# Shaping a minibinder against a Nudix hydrolase domain-containing protein

The target, a Nudix hydrolase domain-containing protein: MTDTPDFAAYIAGLPRVLAGAAALFRDAEGRVLLVEPNYREGWALPGGTVESDDGETPRQGARRETAEEIGLDRPLGRLLAVDWVHGPDRPPLVAYLYDGGVLTEDDLKAIRLQEEELLSWRLVPREELTAHLLGALGRRVLAALDVLAEGSGTAELENGHRVG

The starting 64-residue minibinder: MRRYRLLKRLKVIKIKNESGRVVGVIKISIVEDEDGNRYLRIKIEGIDEDNERWLYEKRLIRLR

Here is the predicted structure of the unmutated complex.
Amino acid sequence: MTDTPDFAAYIAGLPRVLAGAAALFRDAEGRVLLVEPNYREGWALPGGTVESDDGETPRQGARRETAEEIGLDRPLGRLLAVDWVHGPDRPPLVAYLYDGGVLTEDDLKAIRLQEEELLSWRLVPREELTAHLLGALGRRVLAALDVLAEGSGTAELENGHRVG
Amino acid sequence: MRRYRLLKRLKVIKIKNESGRVVGVIKISIVEDEDGNRYLRIKIEGIDEDNERWLYEKRLIRLR
């Protein structure tokens, strides 16, 4: 039996791009908050995939992920970077990186890691970021820090490389 | 338009490729919607060489 495509089937067949969202938190000295996943060596920002099928926006997703992963639920600042991430063995993803602001000592004491997924957290100064973060993620964070330092507009990136 | 909050991450299962490298995870969680309804949520995520994650699949099962 052969079904005729309907509108829902047509929409479901269109190309898709995933959205990711993360937040860039710093301390008073400008060190960046990173988290250590338990499933791979290396570090990451608090963040994750935007639950767009639930109506979630990237800004909402970044906030939700930080609440889930580090126990801090707060409004985020401006969009610092948008990064088109693609490669031969992965689906394309648009990564949104928001300003998380500066964490106080009380904020840091309030961090509660999602222990089934995360081993630890760390404050990392800018000059050590490339030792902690790989590839596009590392370049995206550095570009976001440049945006904050320069007061410039949102960085437009492709695999972490400035294109705009 | 339903939002969910994480109540508990029950399990994170590593998915390895043929060379033994972790290329994905399965996350099993209890989540709650805005009305207080609870679900078992299963997410399958891929992980690239830069530790970037992406969602392959998500399923929700209503709990009683």

The target site consists mostly of loops. It includes an acidic stretch (E51, D53, D54), a loop bearing Y39 and R40, another bearing Q114, E116 and E117, and a mixed basic and nonpolar region around R90, P91 and L134.

All structures and binding changes here are computed predictions, unconfirmed by measurement. Each variant is compared with the reference, the best design so far, and its swaps are dropped unless it becomes the new reference. Swaps always refer to binder residues.

## The Y39 and E117 loops

V25→P changes a strand valine resting against target Y39. Were the binder to take on this swap, the predicted result would be essentially unchanged binding. Proline keeps the contact, although binder V22 loses its hold on target R40. Either small nonpolar side chain seems adequate here.

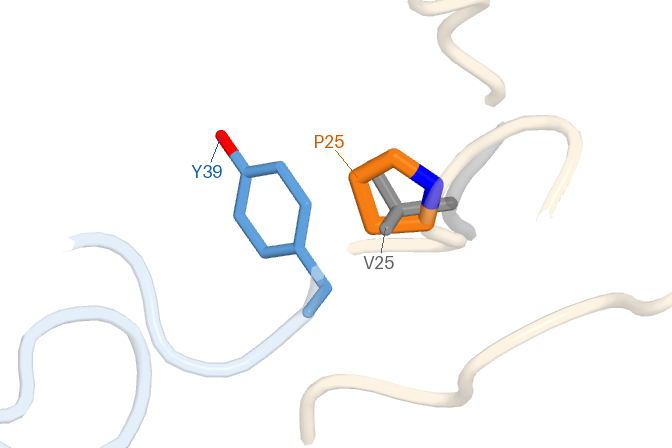
V25→P beside target Y39, with the old side chain gray, the new one orange and target residues blue. The close-ups each come from a single predicted structure, whose polar contacts are dashed; a bond that most other predictions lack is treated as absent in the text.

R21→W/K27→R replaces a loop arginine near the like-charged target R40 and a strand lysine salt-bridged to target E117. What the pair does, basically, is reduce predicted binding. W21 only grazes R40 and R27 keeps the bridge. Binder Y4, L6 and V12 lose packing, perhaps outweighing gains at M1 and E52.

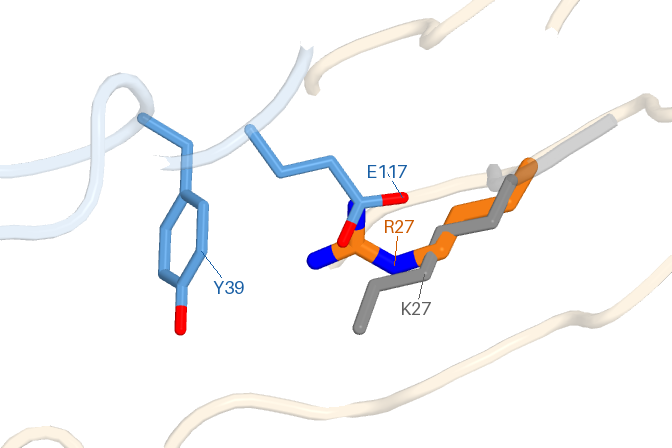
K27→R with target Y39 and E117.

R9→M replaces a strand arginine that lies against target Q114 and E116 and pairs with E117. The swap renders the binder more potent in the prediction and enters the reference. Methionine retains only the E116 contact. An uncharged chain may be cheaper to withdraw from water, but the contacts alone do not explain the gain.

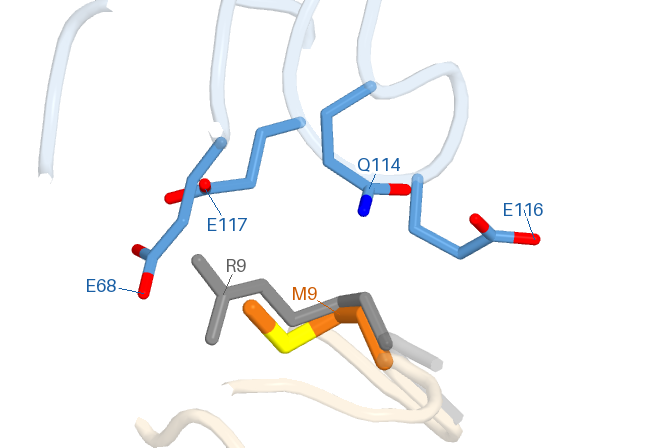
R9→M among target E68, Q114, E116 and E117.

## Around E51, E68 and Y39

L6→F/K43→R changes two strand residues, a leucine touching target E68 and a lysine paired with target E51. Together they weaken predicted binding. Both contacts survive, and R43 adds a bridge to target E65, but it and binder R41 sit near target R64. Repulsion may contribute, though neither swap is tested alone.

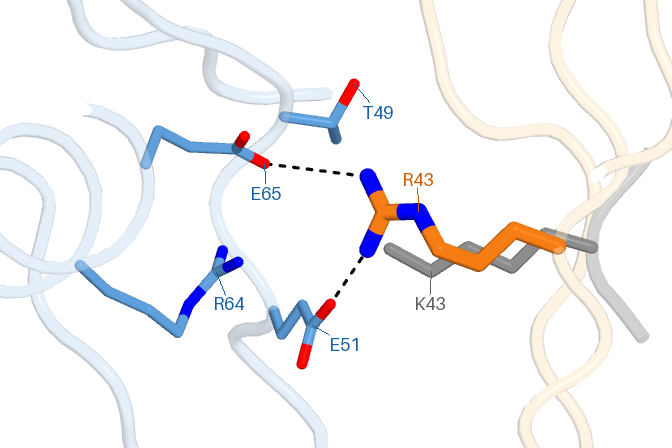
K43→R with target T49, E51, R64 and E65.

V22→Y enlarges a loop residue that only brushes target Y39. For this variant, computed association is disfavored relative to the reference. Tyrosine lies against target Y39 and R40, while binder D50 loses contacts with target L134 and A136, and binder N51 loses its hydrogen bond to R40. The ring may unsettle the neighboring binder loop in this background.

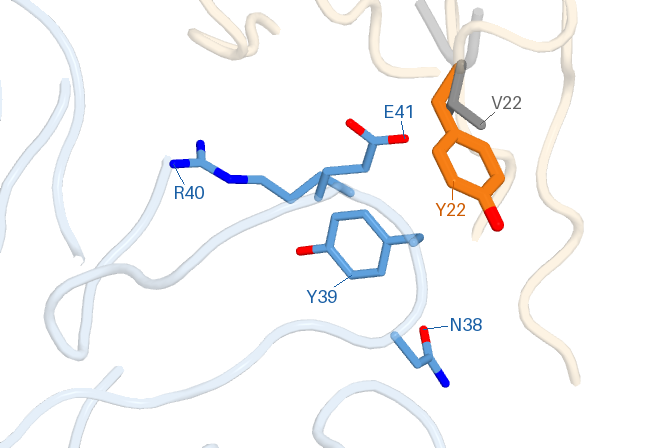
V22→Y beside target N38, Y39, R40 and E41.

V25→P returns, now alongside binder M9, again replacing the valine on target Y39. Were the binder to adopt it, expected binding would stay about the same. Proline again preserves the contact, suggesting that it can stand in for valine.

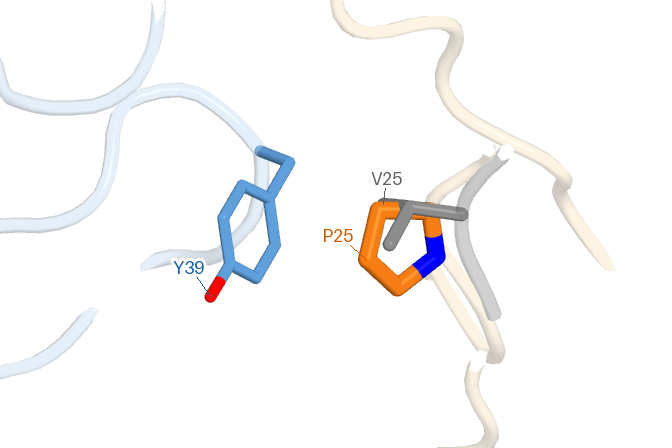
V25→P next to target Y39.

## The R90 and L134 region and the acidic stretch

E49→M changes a loop glutamate at the fringe of target L134. What this does, basically, is leave modelled binding about where it was. Methionine hardly reaches L134 either, so the position is probably too peripheral for the swap to matter.

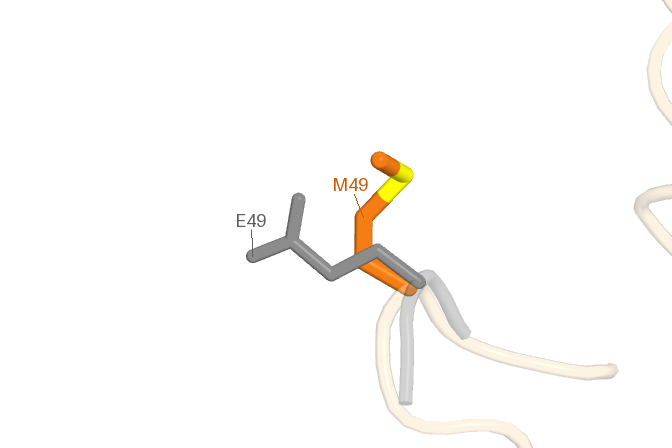
E49→M, with no target residue close enough to draw.

R3→E/D48→W alters two loop residues: R3 hydrogen-bonds to target Q60 and the G55 backbone, and D48 pairs with target R90. The swaps render the binder less potent in the model. E3 has no steady partner, while W48 leans on target R90 and P91 without the salt bridge. Losing either polar anchor could be responsible, as could adding negative charge near the acidic stretch.

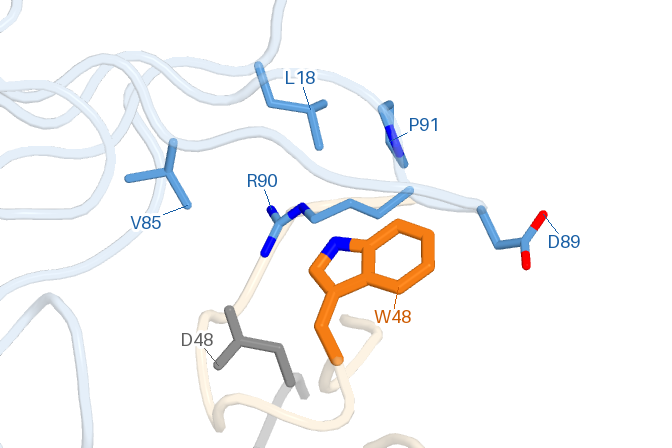
D48→W among target L18, V85, D89, R90 and P91.

K43→R/I47→L changes the lysine paired with target E51 and a strand isoleucine against target Y39 and R40. This combination weakens predicted binding. L47 keeps the same partners, while R43 again bridges target E51 and E65 and approaches R64. That both R43 variants fall behind casts suspicion on arginine without isolating it.

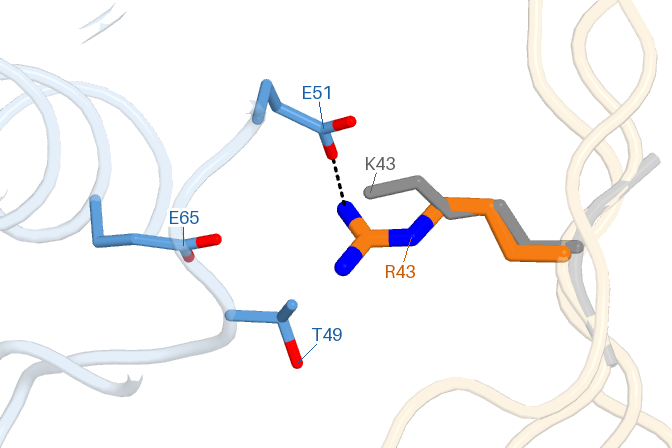
K43→R with target T49, E51 and E65.

D48→L/K58→Q neutralizes the aspartate paired with target R90 and a strand lysine bridging target E51, D53 and D54. For this binder, predicted association is disfavored relative to the reference. L48 touches target P91 and hydrogen-bonds through its backbone to R40, while Q58 hydrogen-bonds to D54. These contacts probably compensate poorly for the lost charge pairing.

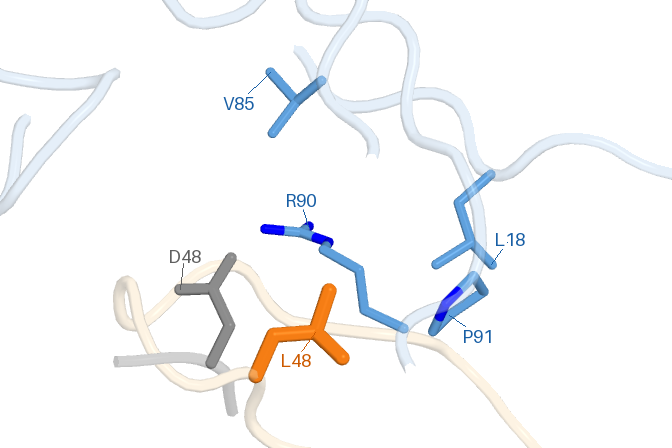
D48→L with target L18, V85, R90 and P91.

D50→L replaces a loop aspartate that nestles against target L134 and G135 and hydrogen-bonds to the A136 backbone. Were the binder to take this on, the predicted result would be a large loss of binding. Leucine merely skims target V85, R90 and nearby residues, and binder N51 and K58 also lose polar contacts. Aspartate often stabilizes turns, so its removal may disturb the loop's shape.

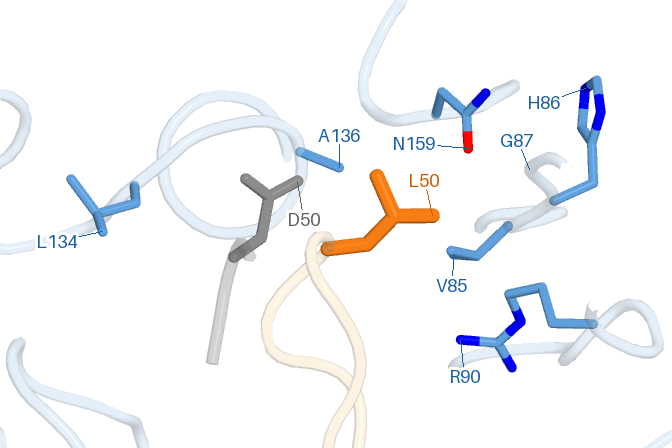
D50→L with target residues including V85, R90, L134 and A136.

## The Y39 loop and its neighbors

V22→M lengthens the valine at the edge of target Y39. What it does, basically, is reduce computed binding. Methionine settles onto Y39, but binder D50 loses its contacts with target L134, G135 and A136. As with tyrosine, added bulk may fit poorly with the rest of this reference.

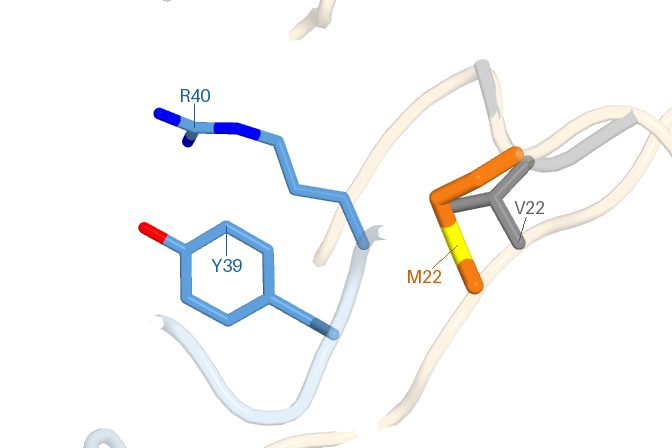
V22→M beside target Y39 and R40.

V22→Y/R53→V changes that same valine and a loop arginine that hydrogen-bonds to target Y39 and the G47 backbone and bridges E69 and E117. The pair renders the binder more potent in the prediction, and both swaps carry forward. Y22 covers target Y39 and R40, V53 makes only glancing contacts, and binder K27 now engages Y39.

Since V22→Y alone falls behind, R53→V appears to make the difference, at least alongside Y22. Removing a bulky charge may let Y39's other partners settle. Binder D50 loses its contacts here too, so that loss alone cannot explain the earlier setbacks.

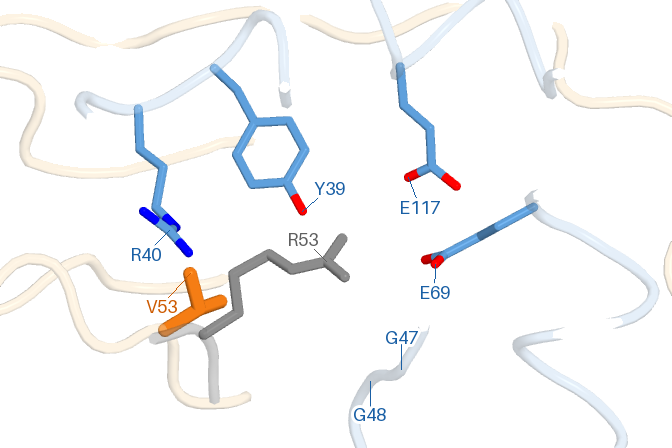
R53→V among target Y39, R40, G47, G48, E69 and E117.

## From D54 and E68 to N38 and T49

M1→N/L6→Y replaces the terminal methionine on target D54 and G55 and the leucine on target E68. The pair greatly weakens predicted binding. Y6 still touches E68, but N1 scarcely reaches its partners, and binder R3 loses hydrogen bonds to the D54 and G55 backbone. Either swap might be loosening the binder's N-terminus.

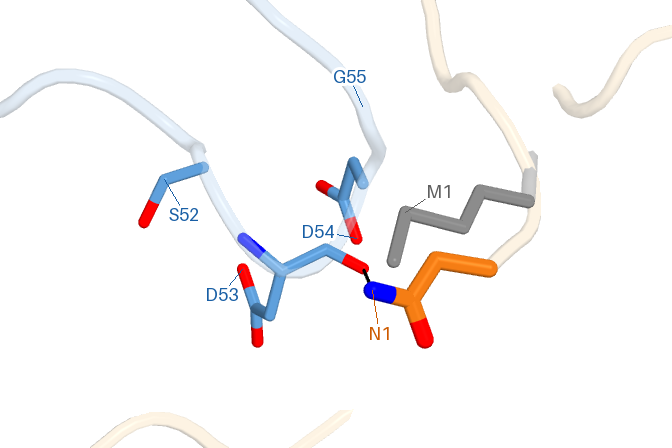
M1→N beside target S52, D53, D54 and G55.

K14→P replaces a strand lysine lying against target N38 and Y39. For this variant, modelled association is favored over the reference, which it replaces. Proline keeps the Y39 contact, binder N51 engages target R40 and E41, and the binder's V53 backbone hydrogen-bonds to target R90, though some other contacts lapse. Proline's rigidity may help position the nearby loops.

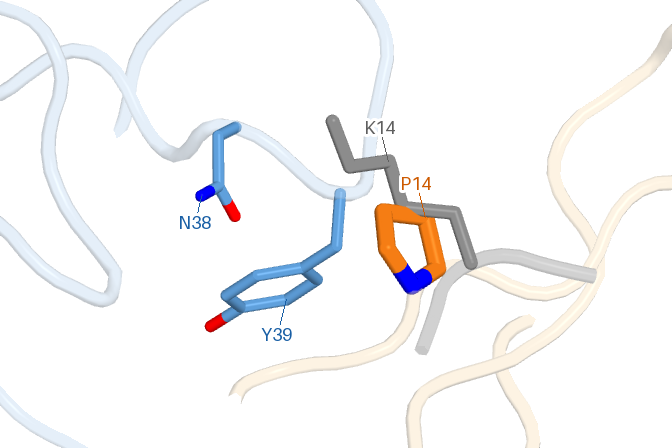
K14→P with target N38 and Y39.

L55→V shortens a strand leucine in faint contact with target L18. Were the binder to adopt it, the expected result would be a large loss of binding. Valine rests on target T49, and contacts return elsewhere, so the contacts do not account for the drop.

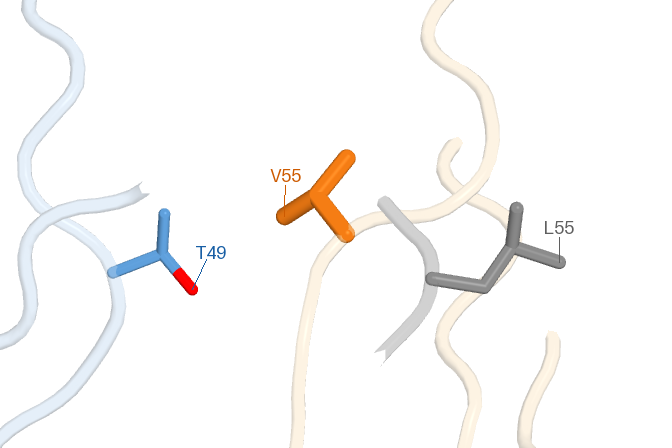
L55→V near target T49, with the old binder laid onto the new pose.

L6→G removes the side chain resting on target E68. This weakens predicted binding. Glycine hardly reaches E68, and contacts shift elsewhere, with binder Y56 leaving target T49. Lost packing and a more flexible strand are plausible causes.

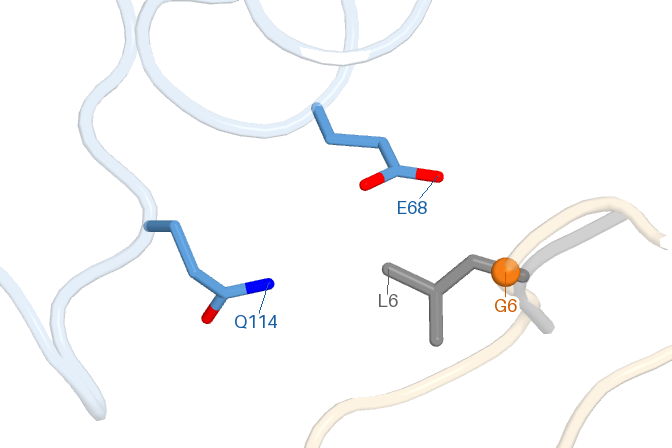
L6→G with target E68 and Q114.

## The whole interface

The best design carries R9→M/K14→P/V22→Y/R53→V and is predicted to bind far better than the start, with a confidently modelled interface: MRRYRLLKMLKVIPIKNESGRYVGVIKISIVEDEDGNRYLRIKIEGIDEDNEVWLYEKRLIRLR

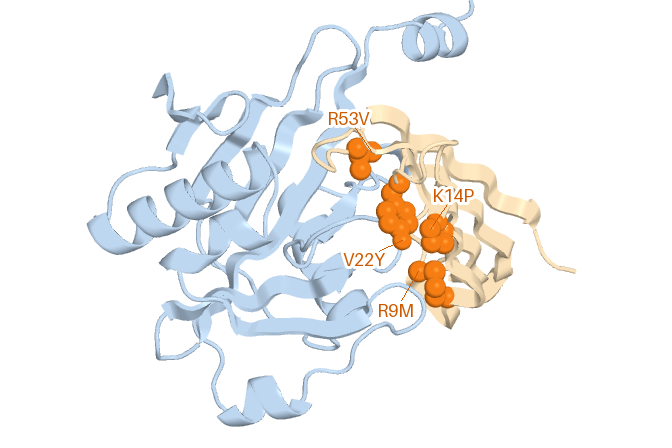
The final complex, with the target pale blue, the binder pale orange and side chains that differ from the start as orange spheres.

The predictions favor uncharged side chains around the target's Y39 loop: proline at binder position 14, valine or proline at 25, and tyrosine at 22 when paired with valine at 53. They also favor methionine at 9 against target Q114 and E116, and leucine at 6 against target E68.

Around this packing, the favored design keeps complementary charges: binder K27 with target E117, K43 with E51, K58 with E51 and D54, D48 with R90, and E52 with R140. Binder M1 and R3 hold the target's D54 and G55, while binder W54 covers target R90 and P91.

The predictions argue for retaining binder D50 and L55, despite their sparse contacts in the best design, and against glycine at 6 or enlarging position 22 on its own. Paired swaps warn more tentatively against arginine at 43, aromatics at 6, and losing the original charges at 3, 48 and 58. Extra contacts alone are a poor guide, since the favored design gives up the salt bridges of binder R9 and R53.